Biochemist: What are the two sequences?

Structural biologist: The target is a polyketide cyclase from Microbacteriaceae, possibly one domain of it: MASAKALIVIRKPVSEVFEYTASAENGPAFIPNLNENTNITPEKAGVDQTFDWRFNMAGADLRGKAEGIAFDVDKKVTLRLTGDVNATWDYTFEDLGDGTTRITTEILYEIEPTVLQKVVNAALLDRINQNTIEQMFDNLKLILESDD

The starting minibinder has 65 residues: SQEEVDAVLEQSRREIPRGFDRAVRYFRRRAERGDLHPGFSLLQGLNAIAYAKQRRAKKRLRALA

Predicted starting complex, target first:
Amino acid sequence: MASAKALIVIRKPVSEVFEYTASAENGPAFIPNLNENTNITPEKAGVDQTFDWRFNMAGADLRGKAEGIAFDVDKKVTLRLTGDVNATWDYTFEDLGDGTTRITTEILYEIEPTVLQKVVNAALLDRINQNTIEQMFDNLKLILESDD
Amino acid sequence: SQEEVDAVLEQSRREIPRGFDRAVRYFRRRAERGDLHPGFSLLQGLNAIAYAKQRRAKKRLRALA
Repeated sequence: MASAKALIVIRKPVSEVFEYTASAENGPAFIPNLNENTNITPEKAGVDQTFDWRFNMAGADLRGKAEGIAFDVDKKVTLRLTGDVNATWDYTFEDLGDGTTRITTEILYEIEPTVLQKVVNAALLDRINQNTIEQMFDNLKLILESDD
Repeated sequence: SQEEVDAVLEQSRREIPRGFDRAVRYFRRRAERGDLHPGFSLLQGLNAIAYAKQRRAKKRLRALA
């Protein structure tokens, strides 16, 4: 069991940060190396929403499913991931006032042993994944704060 | 109409360079503070902006169809 954790402050209202982050169709825009989220059903995010994901992890093309397991508007989204990676992916949101939001993520994950044989530099994988999550929040901030 | 399509494409064309300028300034300020994470990628940040703006344009074009 491994983990990655990050936080960032985004100068946008909590409802805007939550709505963008919680929409599975937006994932490939801000999550590094996430190639696609497909078969998103039902269309509206929430508990029991499911989708298929495809992700490149250190050279390996990984696939699986995600399911919404917690959805508290403007406060929390939690996804259960299964497949080549088994994970609990959590986002929490804090309204700081003044149109500013703190978002925190914590991801607890296990990678199937046969997947570890396919990755480049498996010994560095936890560091690579932590760097990815930090980059993810930089990307999210840039997207949200660059809008018209 | 073609006029509406052209307007959507032109807005996207303007938005991407502005987003790139913001990203460069953001990462430069973090670098000056010693605040960049070890795996920092400017390219990933620029691609995120371009991808997000392109997706927005695609959705708007589909709504015109």

Biochemist: Where do they meet?

Structural biologist: The binder's two helices and connecting loop cover a largely helical target surface, around E25 to P32 and N131 to D148. All structures and outcomes here are computed predictions, plausible but unverified by measurement.

Biochemist: Binder R55, in helix 2, forms a salt bridge and a backbone hydrogen bond with target E25. Would one expect R55K to bind less well?

Structural biologist: No, comparable binding is expected. Lysine loses the salt bridge but keeps the hydrogen bond and packing, which apparently suffice. The parent sequence, our best so far, stays.

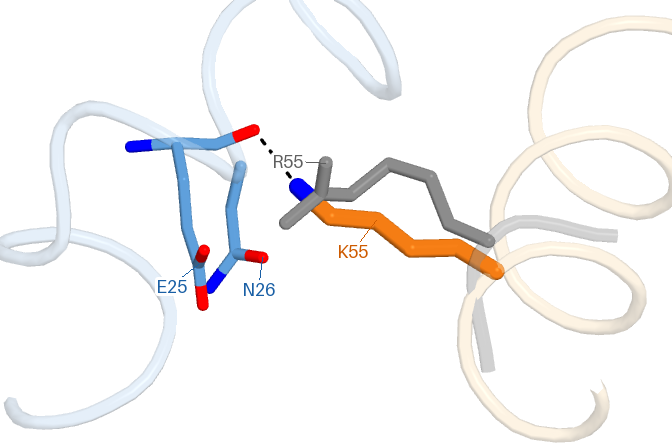
R55K near target E25 and N26, with the old side chain gray, the new one orange and target residues blue. These views use one predicted model apiece and draw its polar contacts as dashes; the discussion ignores those that don't recur across predictions.

Biochemist: Q44, in helix 2, rests against target P32 and Q135. Does Q44I hold on as well in the model?

Structural biologist: No, far less well, with no reliable pose. A branched hydrocarbon may suit this partly polar spot poorly.

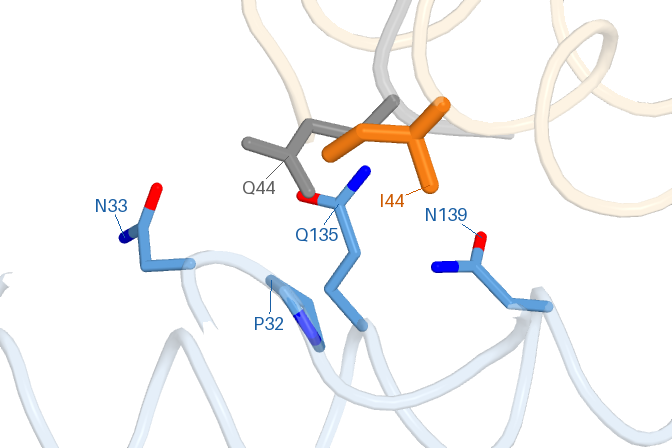
Q44I near target P32, N33, Q135 and N139.

Biochemist: R30, in helix 1, pairs with target D138, and the loop's H37 touches target E134 and Q135. Does R30V/H37V strengthen predicted binding?

Structural biologist: No, predicted binding weakens sharply, and the pose becomes uncertain. Valines cannot replace those polar interactions, though either mutation could be responsible.

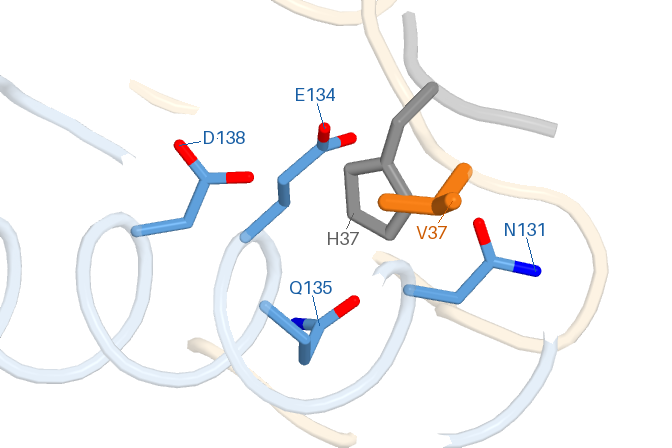
H37V laid onto the parent pose, near target N131, E134, Q135 and D138.

Biochemist: Q11, in helix 1, has no steady target contact. Is Q11R predicted to bind less well?

Structural biologist: Yes, much weaker binding is predicted, without a dependable pose. The contacts don't explain it.

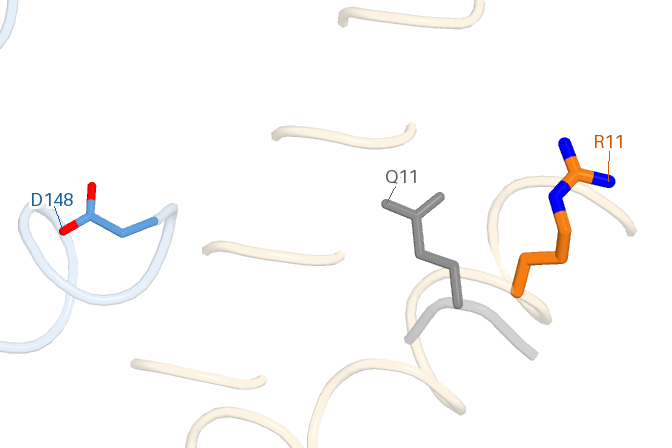
Q11R near target D148.

Biochemist: In helix 2, A52 sits against target I143 and K59 pairs with target E25. Is A52L/K59E predicted to hold on as well?

Structural biologist: No, far less well, and it finds no clear placement. Leucine may crowd I143, or glutamate may repel E25.

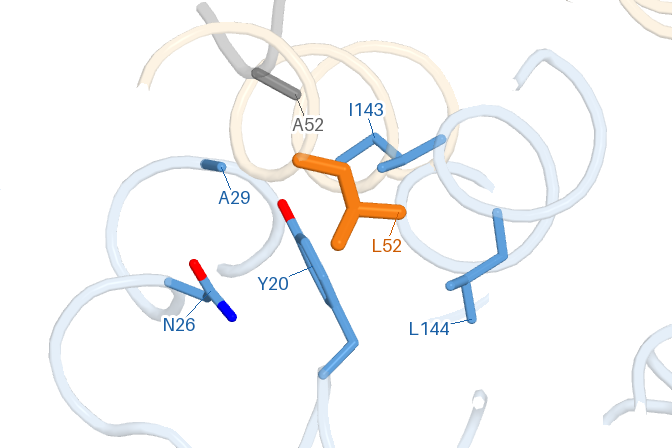
A52L laid onto the parent pose, near target Y20, N26, A29, I143 and L144.

Biochemist: The loop's G39 grazes target N131 and Q135, helix 2's G45 grazes target Q135, N139 and L142, and R55 holds target E25. Does G39N/G45W/R55H bring stronger computed binding?

Structural biologist: No, computed binding is much weaker, with no settled pose. Tryptophan may be too large there, but the three effects can't be separated.

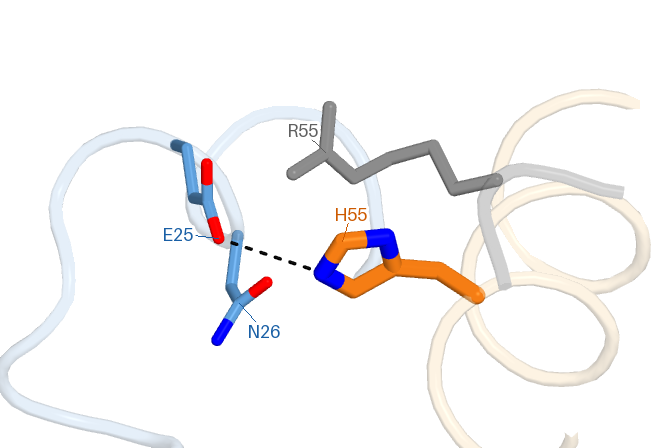
R55H near target E25 and N26.

Biochemist: Would one expect G45S, at that same lightly touching glycine, to bind less well?

Structural biologist: No, far better binding is expected. Serine hydrogen-bonds to target Q135 and N139, so a small hydroxyl seems to fit between these amides. Binder K53 gains a bond to target I143's backbone, while binder H37 and A48 each lose a contact. This becomes the parent sequence.

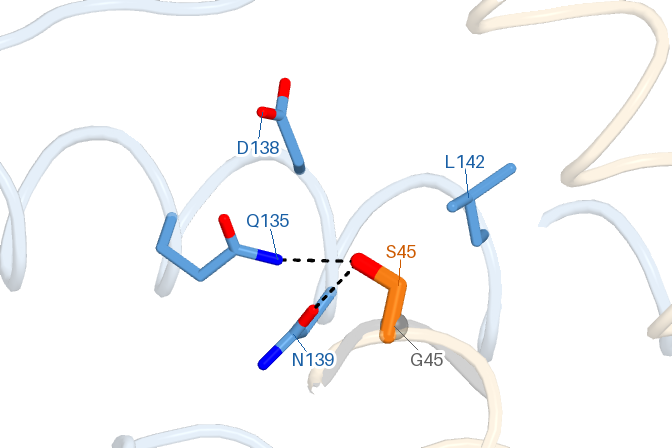
G45S near target Q135, D138, N139 and L142.

Biochemist: The loop's F40 brushes target Q135, and Q44 now rests on target P32. Does F40W/Q44K hold on as well in the model?

Structural biologist: No, far less well, and its placement is unreliable. Added bulk or added charge could be the cause.

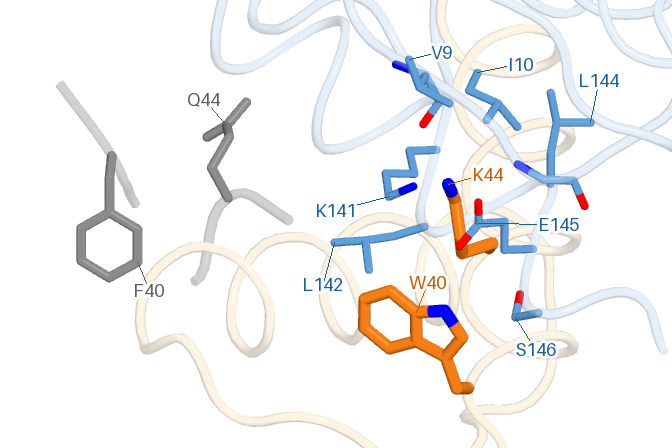
F40W/Q44K laid onto the parent pose, with target residues including R11, K141, L142 and E145.

Biochemist: Y51, in helix 2, lies over target P28 and A29. Does Y51K strengthen predicted binding?

Structural biologist: No, predicted binding weakens greatly, leaving no trustworthy pose. In this sequence, the ring's cover of that nonpolar patch may matter.

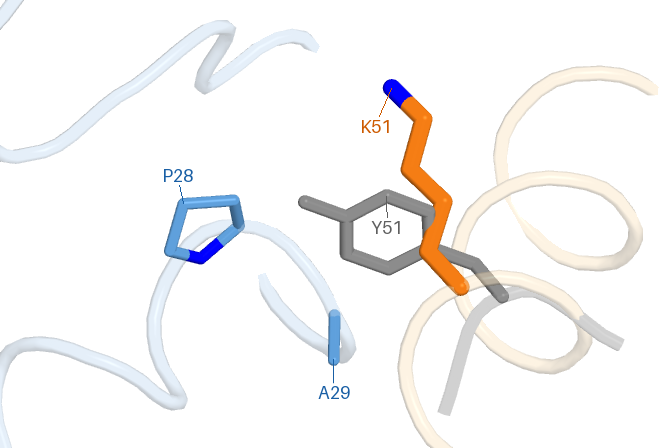
Y51K near target P28 and A29.

Biochemist: A23, in helix 1, touches target L142, and R55 holds target E25. Is A23G/R55A expected to bind less well?

Structural biologist: Yes, far weaker binding is expected, with no definite pose. Both mutations trim contacting side chains, and glycine may also loosen the helix.

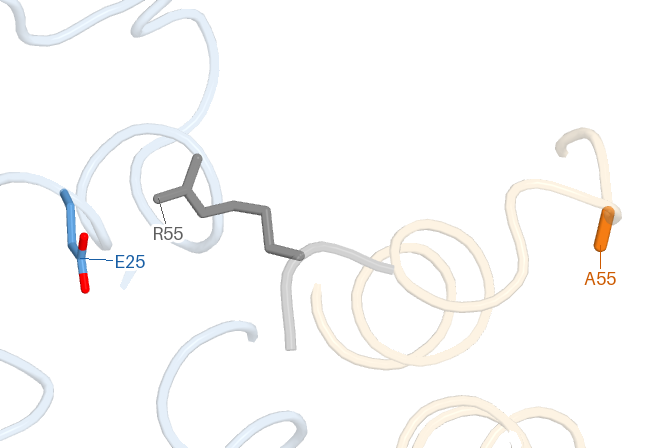
R55A laid onto the parent pose, near target E25.

Biochemist: H37 now touches target E134 and Q135 and hydrogen-bonds to target D138. Is H37R predicted to hold on as well?

Structural biologist: No, far less well, with no convincing pose. The contacts offer no explanation, since the nearby acids should welcome arginine.

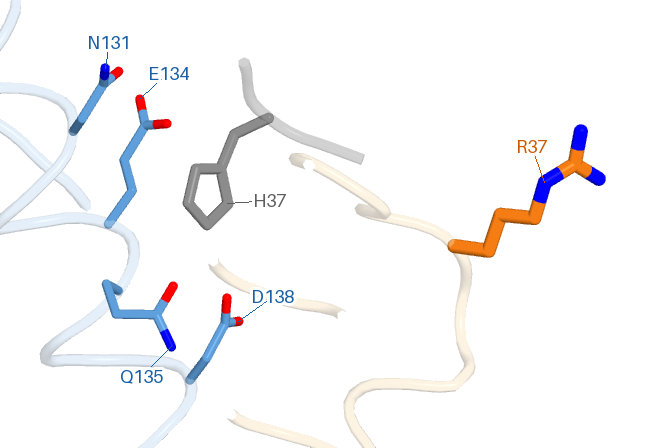
H37R laid onto the parent pose, near target N131, E134, Q135 and D138.

Biochemist: Q11 still lacks a steady partner, and Q44 touches target P32. Does Q11E/Q44S bring stronger computed binding?

Structural biologist: No, it roughly matches the parent sequence, which stays. E11 makes no lasting contact, while S44 touches target Q135 and hydrogen-bonds to target N139. Binder K53 loses its backbone bond, perhaps offsetting that gain.

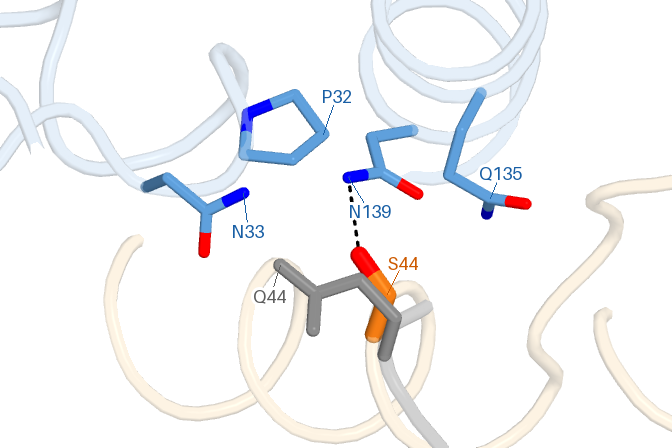
Q44S near target P32, N33, Q135 and N139.

Biochemist: In helix 1, E15 lies near the like-charged target D147 and P17 has no steady contact. H37 touches target E134, Q135 and D138. Would one expect E15N/P17R/H37R to bind less well?

Structural biologist: No, better binding is expected. R37 forms salt bridges with target E134 and D138 and hydrogen bonds with target N131 and Q135. N15 probably relieves repulsion, and R17 makes no steady contact, though removing proline may help the helix. Since H37R alone fared badly, the gain belongs to the combination, our new parent sequence.

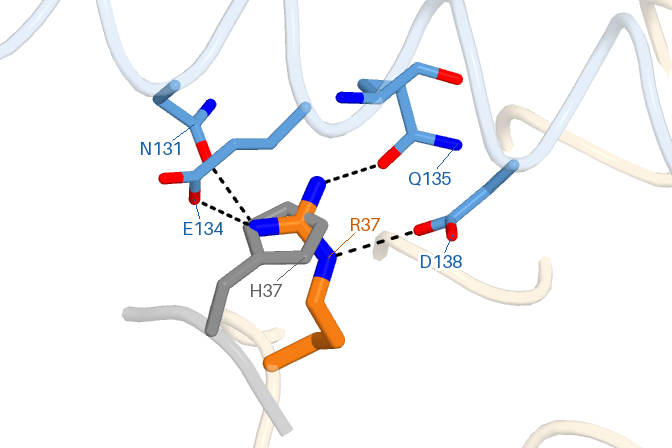
H37R near target N131, E134, Q135 and D138.

Biochemist: A23 touches target L142, while helix 2's K53 hydrogen-bonds to target I143 and S146 and pairs with target D147. Does A23V/K53A hold on as well in the model?

Structural biologist: No, far less well, and the pose is undefined. Losing lysine's network could explain it, as could crowding by valine.

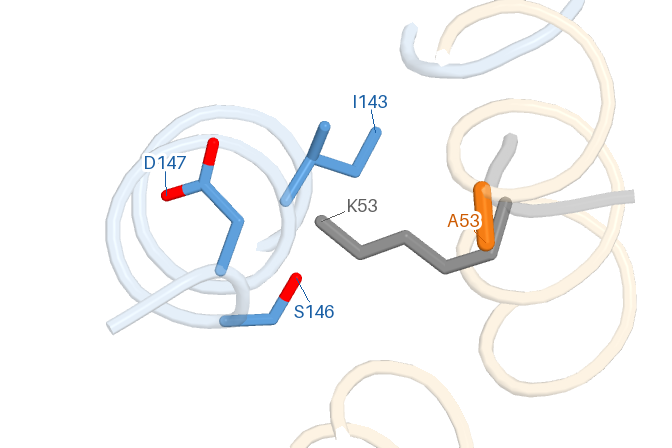
K53A near target I143, S146 and D147.

Biochemist: A48, in helix 2, sits against target N139. Does A48L strengthen predicted binding?

Structural biologist: No, predicted binding weakens greatly. Leucine meets target A29 instead, and binder R37, S41 and Q44 each lose a contact with target Q135. The bulk probably shifts the binder.

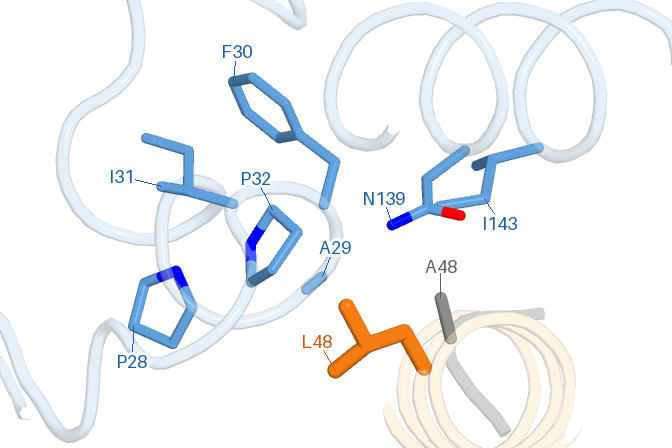
A48L near target residues including A29, P32, N139 and I143.

Biochemist: With A23 against target L142, is A23L predicted to bind less well?

Structural biologist: Yes, weaker binding is predicted. Leucine still touches L142, but binder F27 loses target D138 and binder S41 loses a bond to target Q135. Despite new contacts elsewhere, the larger side chain seems to disturb the fit.

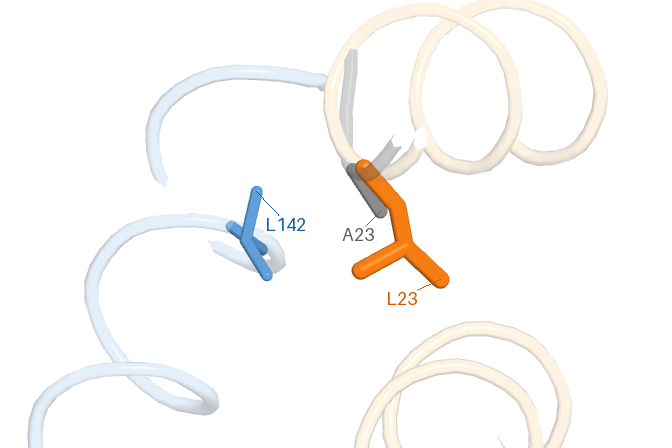
A23L near target L142.

Biochemist: Y51 covers target P28 and A29, and R55 hydrogen-bonds to target E25 and N26. Is Y51K/R55Q predicted to hold on as well?

Structural biologist: Yes, about as well, so the parent sequence stays. K51 keeps both contacts and bonds to P28's backbone, while Q55 only skims E25 and A29. Tolerance of Y51K apparently depends on the surrounding sequence.

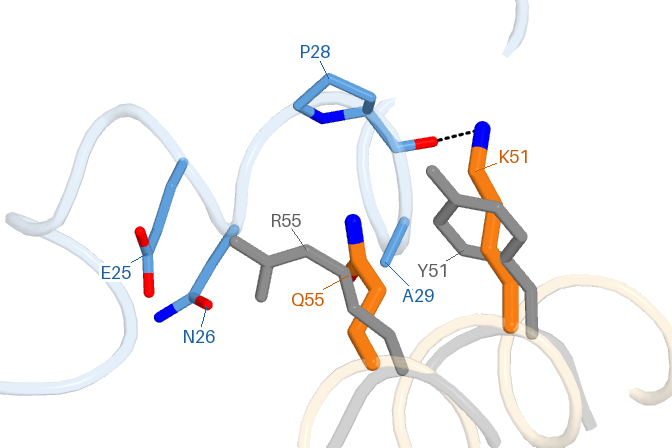
Y51K/R55Q near target E25, N26, P28 and A29.

Biochemist: Again A23 touches target L142, and R55 target E25 and N26. Does A23G/R55K bring stronger computed binding?

Structural biologist: No, computed binding weakens. G23 hardly reaches L142, and K55 keeps only the bond to E25's backbone. R55K was neutral earlier, which points to glycine, though the parent sequence has since changed.

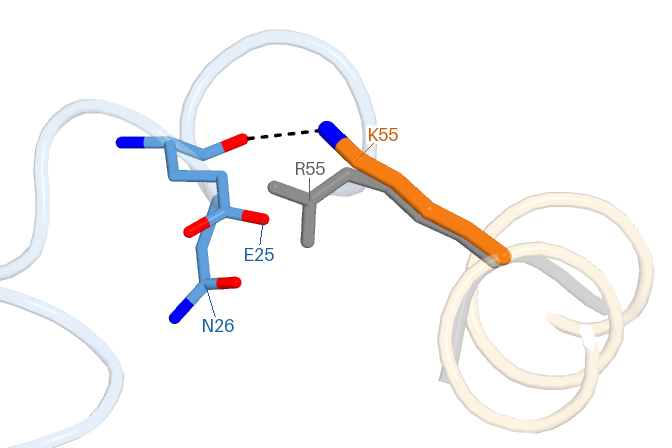
R55K near target E25 and N26.

Biochemist: Q11 now hydrogen-bonds to target D148, and Q44 rests on target Q135. Would one expect Q11R/Q44N to bind less well?

Structural biologist: No, better binding is expected, and both mutations are kept. Binder R11 lies against D148 and bonds to its backbone, and binder N15 also engages it, although binder R18 loses its salt bridge there. N44 touches target P32 and Q135 and bonds to target N139, suggesting that a shorter amide fits well. Q11R alone fared badly earlier, so neither mutation gets sole credit.

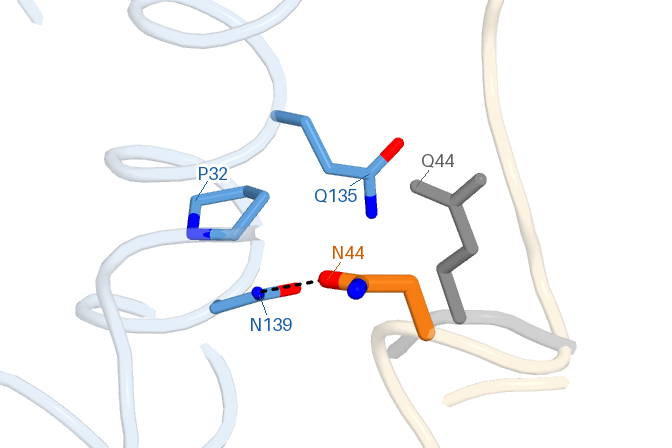
Q44N near target P32, Q135 and N139.

Biochemist: Which design is best overall?

Structural biologist: That one, carrying Q11R/E15N/P17R/H37R/Q44N/G45S. It has a confidently modelled interface and is predicted to bind far better than the start: SQEEVDAVLERSRRNIRRGFDRAVRYFRRRAERGDLRPGFSLLNSLNAIAYAKQRRAKKRLRALA

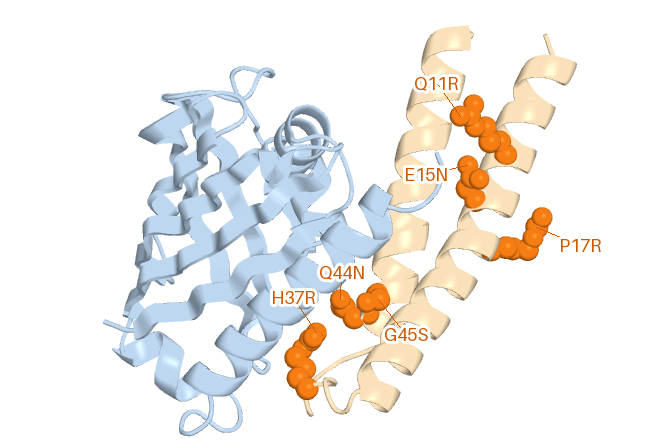
The final complex, with the target pale blue, the binder pale orange and the side chains changed from the start as orange spheres.

Biochemist: So what does this target want?

Structural biologist: The predictions favor nonpolar contact with target L142 and I143, from binder A23, Y26, F27, I49 and A52. Target Q135 and N139 favor short hydrogen-bonding side chains, serine at binder 45 and asparagine or serine at 44. Basic binder residues face the target's acids: R30 and R37 at D138, R55 and K59 at E25, and R11, R18 and K53 around D147 and D148, with a neutral residue at 15. Several of these were never varied alone, and position 55 is fairly tolerant.

The predictions argue against leucine at binder 23 or 48, isoleucine at 44 and probably glycine at 23. Arginine at 11 or 37 and lysine at 51 call for caution, since each is acceptable only alongside other mutations here.